Substitutions in a minibinder against a flavodoxin-like domain-containing protein

The target is a flavodoxin-like domain-containing protein from Actinomycetes.

Target sequence: MTRQSPADGPAVLLVYFSRPGENYREGGRRDLDVGNTTRLAQMIAGRIDCDRYEIVAADPYPDAYDATVERNRREQEDGARPEIVGELPDLSVYDAVLIGSPVWNTRAPMIIRTFLDRTDALAGMTVHPFLTYAVGEGSVVDDYVRLCPDADVRDGLAVRGEEVDDRGDAVDGWLRGNGLL

Starting binder sequence: MEEQIRAAFQSIKDKYTDKAEIARALRDAYNEIGIDTGEGLELFKRIIREYFPDIPGLASLFGQVN

Here is the predicted structure of the unmutated complex.
């Protein structure tokens, strides 16, 4: 970039967790080279000026759908906090964070809670959830409200995972509605 | 929740015979009822199998990992 962007937009961090491999598609399963949430995050990142941070599990989720379902069930039952690779970014330099994940068994994957637990900086921030789902949003946004009581958690964007590539207009509308575009 | 699901499915069964229409109506019911727990999702899928035993693949539309 040959010049500074216009000043005065919010400083934004785009955070997401995504799992490629065998995933739900049209009542069956499809092996994905790039996870649905990653594709949605890429669309968002192509539209706004933001820094990016991908949440990566220290113990990678299995490629197989059924093994992932079973691990997620145990993690949800146990209230697990799966480990994240490396250090989290410094959130104190941002005004807003977009946090993306798939919806797994009605909730965000428990690794999102590892991220939320390890960052104190969300107090006073605006939080914009974005979700890819098979059937619906579940309780994900309500969970964010409960888990981030000192943040301004906004209504998020939810997109059916298999439809992400066709939902550019929904992404645009959501970003504009929140003053990010 | 179970009573809401059964009432919705009876209405769907009475109104539609086509798989695509039934599938769309089931997705609408899922969202309108507001199923938001894993236990609720499993109940929803189990009742699909009860009401639509002759139509394969309906419960599998309600996947968990995407």
């Amino acid at each position: 970039m040959t010049r500074q962007s216009p000043a005065d937009g919010p400083a934004v961090l785009l955070v997401y967790f995504s799992r490629p491999g065998e995933n739900y598609r049209e009542g069956g399963r499809r092996d994905l080279d790039v996870g649905n949430t990653t594709r949605l995050a890429q669309m968002i990142a192509g539209r706004i000026d933001c820094d990016r941070y991908e949440i990566v599990a220290a113990d990678p989720y299995p490629d197989a759908y059924d093994a992932t379902v079973e691990r997620n069930r145990r993690e949800q039952e146990d209230g697990a906090r799966p480990e994240i690779v490396g250090e989290l970014p410094d959130l104190s330099v941002y005004d807003a964070v977009l946090i993306g994940s798939p919806v797994w068994n009605t909730r965000a994957p428990m690794i999102i809670r590892t991220f939320l637990d390890r960052t104190d900086a969300l107090a006073g921030m605006t939080v914009h959830p974005f979700l890819t789902y098979a059937v619906g949003e579940g309780s994900v946004v309500d969970d964010y409200v409960r888990l981030c009581p000192d943040a301004d958690v906004r209504d998020g964007l939810a997109v059916r995972g298999e439809e992400v590539d066709d939902r550019g207009d929904a992404v645009d509308g959501w970003l504009r509605g929140n003053g990010l575009l | 929740m179970e009573e809401q699901i059964r009432a919705a499915f009876q209405s769907i069964k009475d109104k539609y015979t086509d798989k695509a229409e039934i599938a769309r109506a089931l997705r609408d019911a899922y969202n309108e009822i507001g199923i938001d727990t894993g236990e609720g999702l499993e109940l929803f899928k189990r009742i699909i199998r009860e009401y639509f035993p002759d139509i394969p693949g309906l419960a599998s539309l309600f996947g968990q990992v995407n």

All structures and binding effects described here are computed, and none has been measured.

The first variant is p.Tyr30Lys + p.Leu61Ala. In the starting binder, Tyr30 in helix 2 rests against target Val135, and the backbone of Leu61 in helix 4 hydrogen-bonds to target Tyr24. The pair is predicted to destabilize the complex greatly, and no reliable binding mode emerges. A charged lysine is probably a poor partner for valine, though either substitution could be responsible. The starting design remains the current lead.

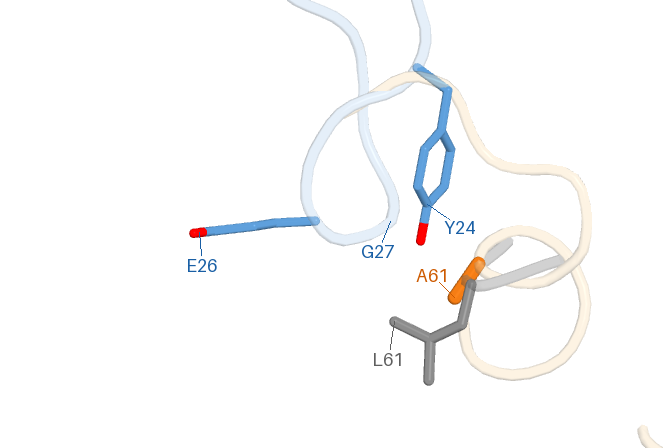
The p.Leu61Ala site, with the variant laid onto the starting pose, showing the old side chain in gray, the new one in orange and target Tyr24, Glu26 and Gly27 in blue. These views use one predicted model apiece and draw its polar contacts as dashes; the discussion ignores those that don't recur across predictions.

Next, p.Asn66Pro changes the last residue of the binder's C-terminal tail. Asn66 hydrogen-bonds to the backbones of target Val103, Thr132 and Tyr133 and to the Thr132 side chain, and lies against Tyr133 and Ala134. Predicted binding is reduced, and the binder's placement becomes uncertain. Proline has no side-chain amide, so it may remove bonds that the tail relies on in this sequence.

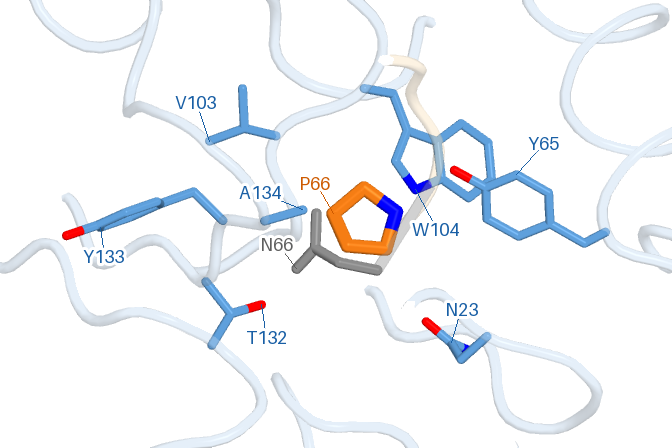
The p.Asn66Pro substitution among target Val103, Trp104, Thr132, Tyr133 and Ala134.

The variant p.Ala23Arg + p.Asn66Pro replaces the same hydrogen-bonding asparagine along with Ala23, a helix 2 residue with no consistent target contact. It is strongly disfavored by the calculation relative to the current lead. The loss exceeds that with proline alone, suggesting that arginine adds a cost, but there is no dependable structure to show why.

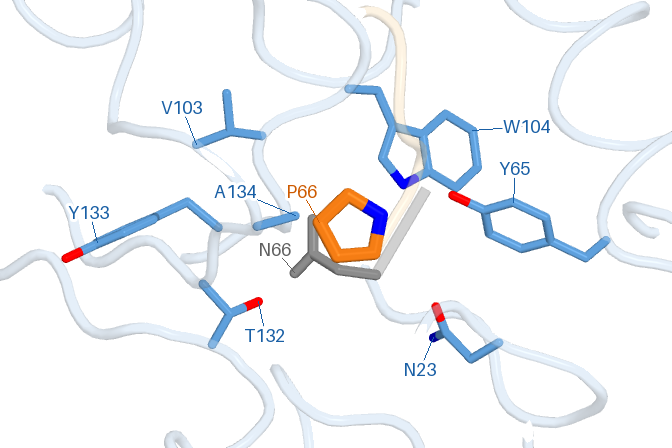
The proline site of p.Ala23Arg + p.Asn66Pro, with target Val103, Trp104, Thr132 and Tyr133.

In p.Gly38Asp + p.Asn66Pro, the tail substitution is paired with one in helix 3, where Gly38 only grazes target Asn105 and Thr106. This variant is expected to be a much weaker binder than the current lead. It has no well-defined placement, and since it also fares worse than proline alone, the aspartate appears to add a penalty here.

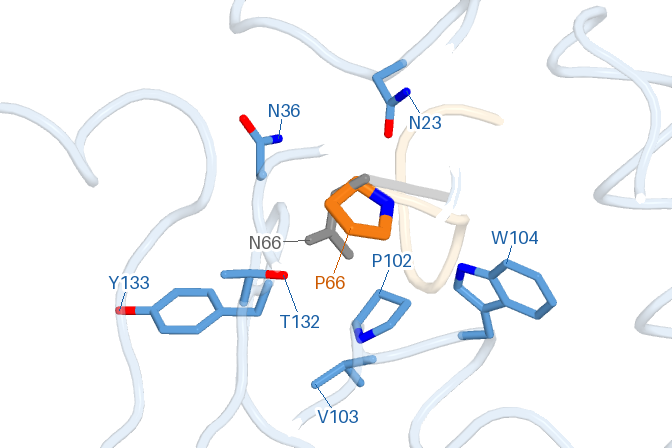
The proline site of p.Gly38Asp + p.Asn66Pro, with target Pro102, Val103, Trp104, Thr132 and Tyr133.

On its own, p.Gly38Asp puts a carboxylate where glycine skims target Asn105 and Thr106, leaving the tail intact. It is computed to be highly unfavorable, again without a trustworthy bound structure. One possibility is that the binder, seated as in the starting design, cannot accommodate the added bulk or charge.

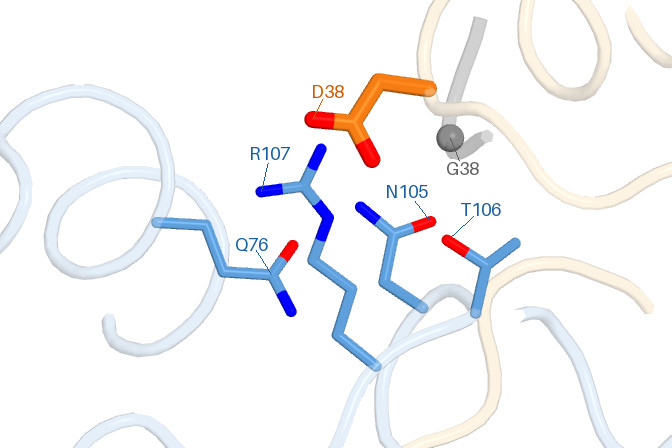
The p.Gly38Asp substitution beside target Gln76, Asn105, Thr106 and Arg107.

The substitution p.Gly63Asp lies in the tail after helix 4, where Gly63 makes only glancing contact with target Tyr24, Tyr65, Ala134 and Val135. Predicted binding is improved, and this variant becomes the current lead. Asp63 hydrogen-bonds through its backbone to target Tyr65 and rests on target Val69.

The wider interface shifts too. Binder Arg27 and Leu41 now meet target Val135 and Asn105, respectively, and binder Asn31 hydrogen-bonds to the Val135 backbone. Hydrogen bonds from binder Asp36, Ser60 and Leu61 to target Thr106, Gly27 and Tyr24 are lost. Asp63 forms no salt bridge, so the gain may come from restricting a flexible tail and reseating the binder more than from charge.

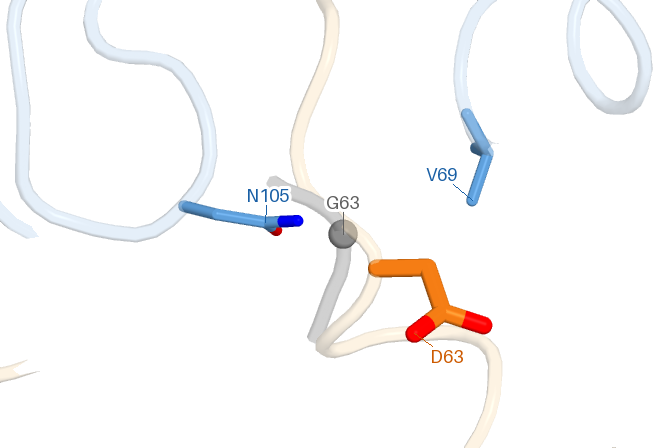
The p.Gly63Asp substitution near target Val69 and Asn105, with the old binder laid onto the new pose.

With Asp63 carried forward, the next variant is p.Arg27Lys + p.Asp36Glu. Arg27 in helix 2 touches target Val135 and sits near the like-charged target Arg160. Asp36, in a loop, lies against target Gly138 and bonds through its backbone to target Ser139. The pair is disfavored by the calculation. Lys27 makes no lasting contact, while Glu36 keeps the old contacts but approaches target Asp142. Lost packing, repulsion between the acids, or both could account for the result.

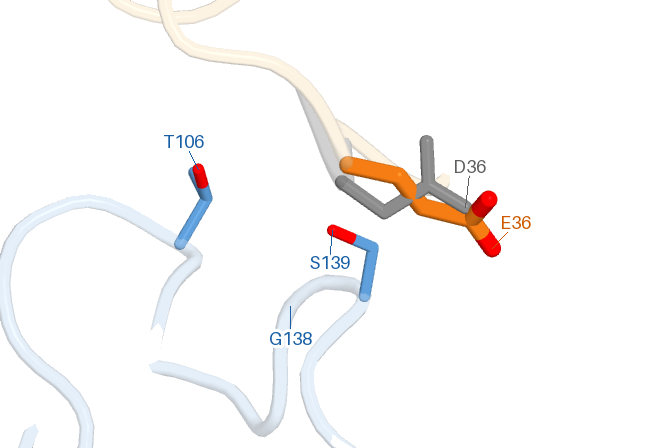
The p.Asp36Glu substitution beside target Thr106, Gly138 and Ser139.

Back in the tail, p.Gln64Ser shortens a residue that hydrogen-bonds through its backbone to target Asn105 and nestles against Asn105 and Val135. The change is predicted to destabilize the complex. Ser64 retains the backbone bonds but loses the packing, which suggests that the length of the glutamine side chain matters.

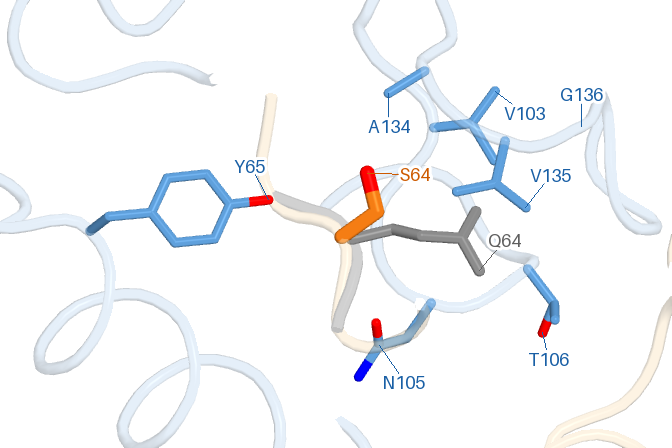
The p.Gln64Ser substitution among target Asn105, Ala134, Val135 and Gly136.

The variant p.Asp36Ser + p.Gln64Ser combines that change with a serine at Asp36, the loop residue touching target Gly138 and Ser139. It is expected to be a weaker binder than the current lead. Ser36 only brushes target Thr106 and Ser139, and Ser64 again keeps just its backbone bonds. Both sites lose contact, so both may contribute.

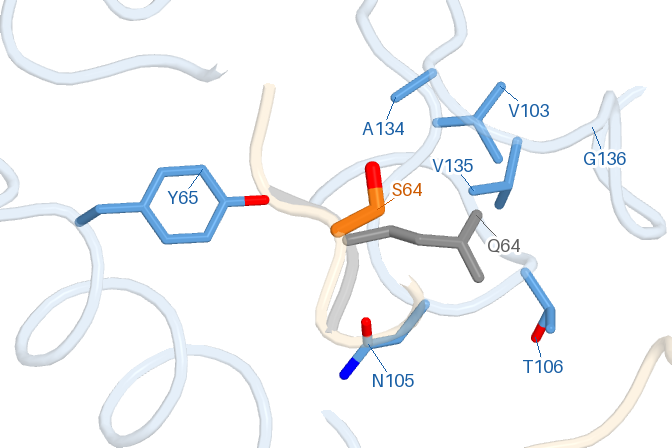
Position 64 of p.Asp36Ser + p.Gln64Ser, with target Asn105, Ala134, Val135 and Gly136.

In helix 2, p.Tyr30Phe removes the hydroxyl from the ring that covers target Val135. This is computed to be unfavorable. Phe30 still lies against Val135, so the contacts do not explain the preference for tyrosine.

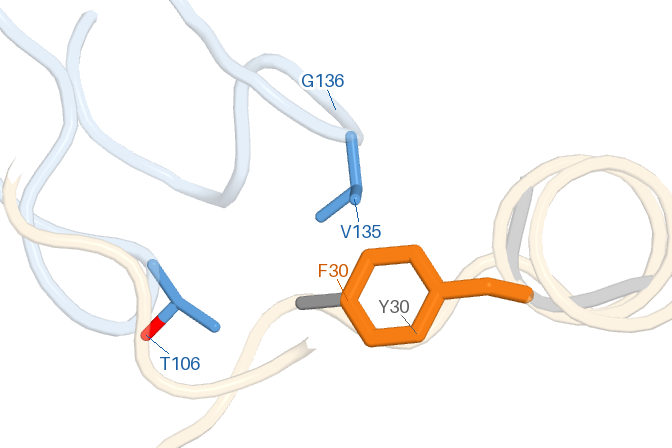
The p.Tyr30Phe substitution beside target Thr106, Val135 and Gly136.

The variant p.Arg27Leu + p.Gln64Tyr replaces two polar binder residues that both touch target Val135, with Gln64 also engaging target Asn105. Predicted binding is sharply reduced, and the complex has no reliable arrangement. A rigid ring may fit poorly in the glutamine's place, or leucine may lack the reach of arginine, but the effects cannot be separated.

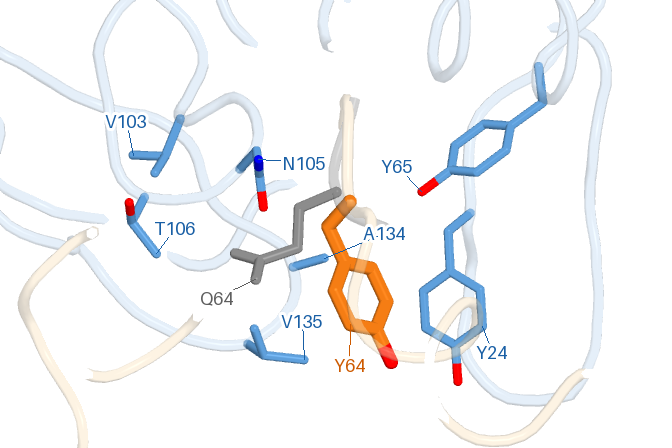
The p.Gln64Tyr substitution among target Tyr65, Asn105, Ala134 and Val135.

Next comes p.Leu61Asp + p.Val65Ile. Binder Leu61 leans on target Tyr24. Binder Val65 sits against target Tyr65, Thr68, Val69, Asn72 and Trp104, and its backbone bonds to target Arg19, Tyr65 and Trp104. The pair is strongly disfavored by the calculation.

Asp61 keeps the Tyr24 contact and gains a salt bridge to target Arg29, while binder Arg24 and Arg27 both pair with target Glu26. However, Ile65 loses target Asn72 and shifts its backbone bonding to target Tyr24, and binder Asp63 and Gln64 lose their backbone bonds to target Tyr65 and Asn105. The new salt bridges apparently cannot make up for a displaced tail, whichever substitution moves it.

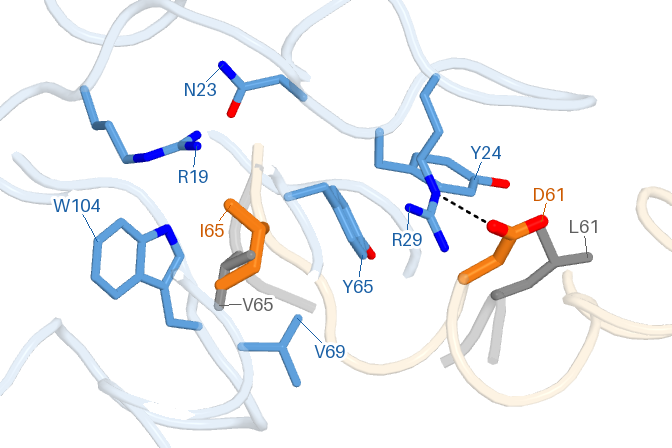
The p.Leu61Asp + p.Val65Ile substitutions with target Arg19, Tyr24, Arg29, Tyr65, Val69 and Trp104.

The combination p.Gly38Asp + p.Asn66Pro is now made in the current lead, which carries Asp63. Here Gly38 scarcely reaches target Thr106. Asn66 lies against target Asn23, Tyr24 and Ala134, with hydrogen bonds to Tyr24 and Trp104. The pair is predicted to stabilize the complex, and both substitutions join Asp63 in the current lead.

Asp38 bonds to target Thr106 through its backbone and side chain and forms a salt bridge with target Arg107. Pro66 fits against target Val103, Tyr133 and Ala134, a largely nonpolar surface suited to its ring, and keeps the backbone bond to Trp104. Binder Arg27 gains a salt bridge to target Glu26, and binder Gln64 adds contacts with target Ala134 and the Val135 backbone. Binder Leu61 leaves target Tyr24, and binder Val65 loses its hydrogen bond to target Trp104.

The same pair is strongly disfavored in the starting design, so its value depends on Asp63. That substitution has already moved Asn66 away from its original hydrogen bonds, probably making it cheaper to replace, and may position helix 3 to use an aspartate. Neither new residue can be credited alone.

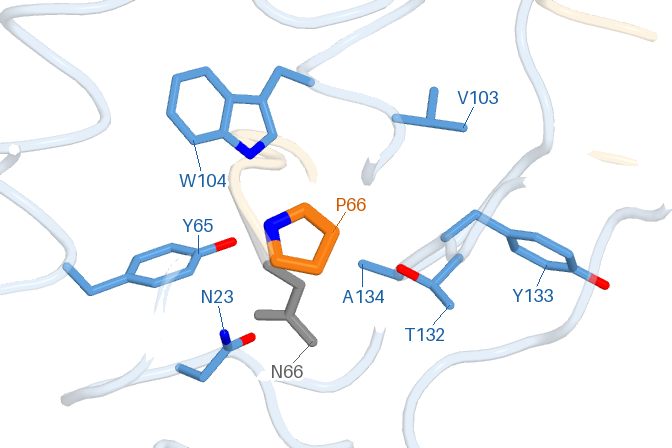
The p.Asn66Pro substitution in the Asp63 background, among target Val103, Trp104, Tyr133 and Ala134.

In helix 2, p.Asn31His replaces an amide that hydrogen-bonds to the backbone of target Val135. The variant is expected to be a far weaker binder than the current lead, and it cannot be placed with confidence. The larger imidazole ring may be unable to reproduce that bond in the available space.

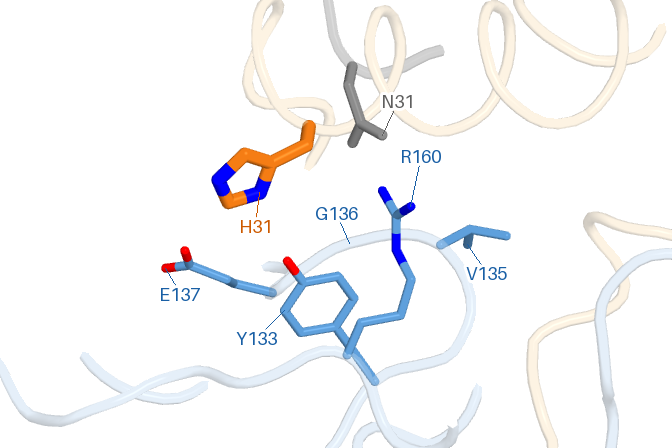
The p.Asn31His substitution beside target Val135, Gly136, Glu137 and Arg160.

The variant p.Asp36Asn + p.Gln64Glu changes charges while nearly preserving shapes. Asp36 touches target Gly138 and Ser139. Gln64 holds target Asn105 through its backbone, lies against Ala134 and Val135, and bonds to the backbones of Val135 and Gly136. The pair is computed to be very unfavorable, leaving no dependable binding mode. Glutamate cannot donate hydrogen bonds as the glutamine amide does, which is a plausible cause, although Asn36 may also contribute.

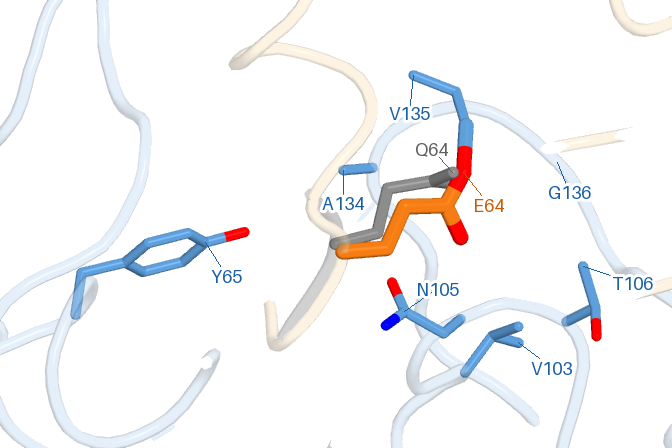
The p.Gln64Glu substitution among target Asn105, Ala134, Val135 and Gly136.

The substitution p.Asp36Gln puts a longer, neutral side chain at the loop position that meets target Gly138 and Ser139. Predicted binding is essentially unchanged, and the current lead keeps Asp36. Gln36 preserves both contacts and adds a hydrogen bond to the Gly138 backbone. A negative charge therefore seems unnecessary here, and the extra bond brings no evident net gain.

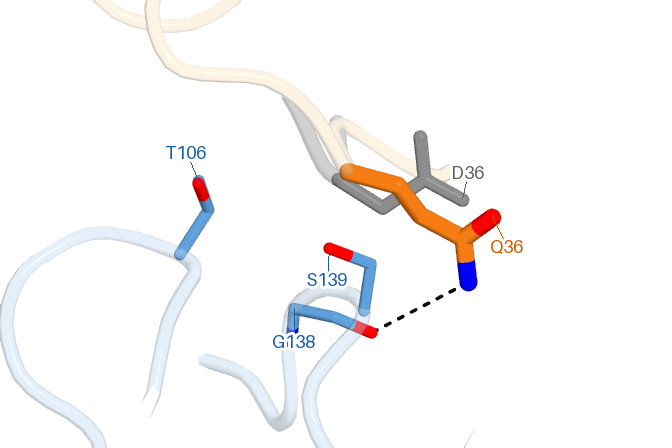
The p.Asp36Gln substitution beside target Thr106, Gly138 and Ser139.

The variant p.Asp38Tyr + p.Pro66Asn replaces the aspartate that engages target Thr106 and Arg107 and the proline set against target Val103, Tyr133 and Ala134. It is predicted to destabilize the complex severely. Tyr38 makes only faint contacts, without the hydrogen bonds or salt bridge, and Asn66 returns to target Asn23 and Tyr24. Binder Leu61 and Val65 recover earlier contacts, but Arg27 loses its bridge to target Glu26, and Gln64 loses target Ala134 and its bond to Gly136. Losing the polar anchor, the proline packing or both probably explains the drop.

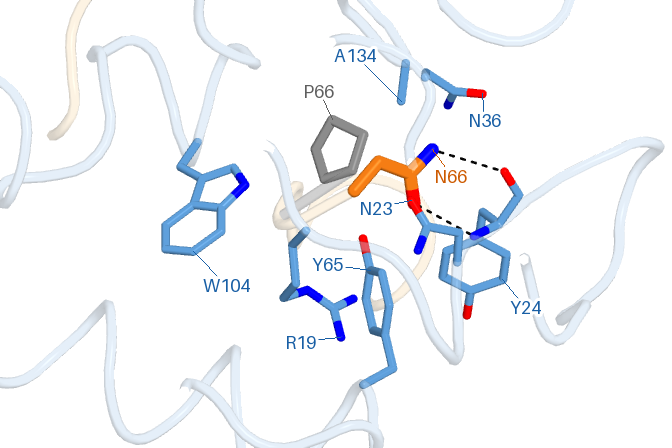
The p.Pro66Asn substitution among target Asn23, Tyr24, Trp104 and Ala134.

The best design overall carries p.Gly38Asp + p.Gly63Asp + p.Asn66Pro. It is expected to be a much stronger binder than the starting design, and its interface is predicted with confidence.

Final binder sequence: MEEQIRAAFQSIKDKYTDKAEIARALRDAYNEIGIDTDEGLELFKRIIREYFPDIPGLASLFDQVP

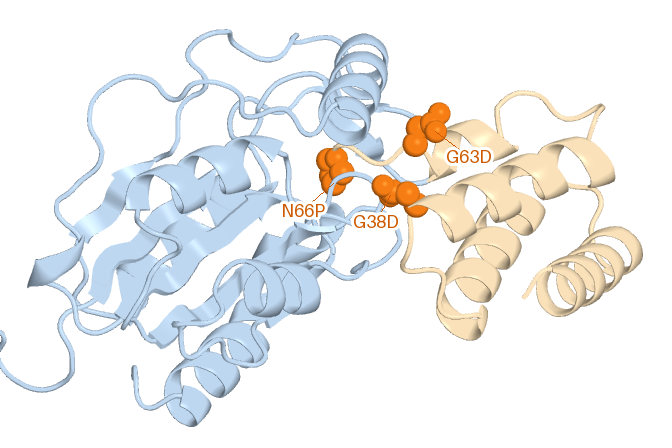
The whole final complex, with the target in pale blue, the binder in pale orange and the side chains that differ from the start as orange spheres.

Against this target, the predictions favor a binder whose tail combines backbone hydrogen bonds with closely fitting side chains. They prefer aspartate to glycine at position 63, beside target Tyr65 and Val69. At 64 they favor glutamine, whose backbone holds target Asn105 while its long, neutral side chain reaches the Ala134 to Gly136 loop. Binder Val65 supplies compact nonpolar packing against target Tyr65, Val69 and Trp104. Proline at 66 and aspartate at 38, facing target Thr106 and Arg107, are favored as a pair, but only with Asp63 present.

Around target Val135, the predictions favor keeping the binder's long Arg27, hydroxyl-bearing aromatic Tyr30 and small amide Asn31. Binder Phe62 and Leu41 add packing against target Val135 and Asn105, though neither is varied. Position 36 accepts aspartate or glutamine. The calculations disfavor serine at 64, phenylalanine at 30 and histidine at 31, as well as the combinations that put a ring or an acid at 64, pair Tyr38 with Asn66, or gain salt bridges at the expense of the tail's backbone bonds.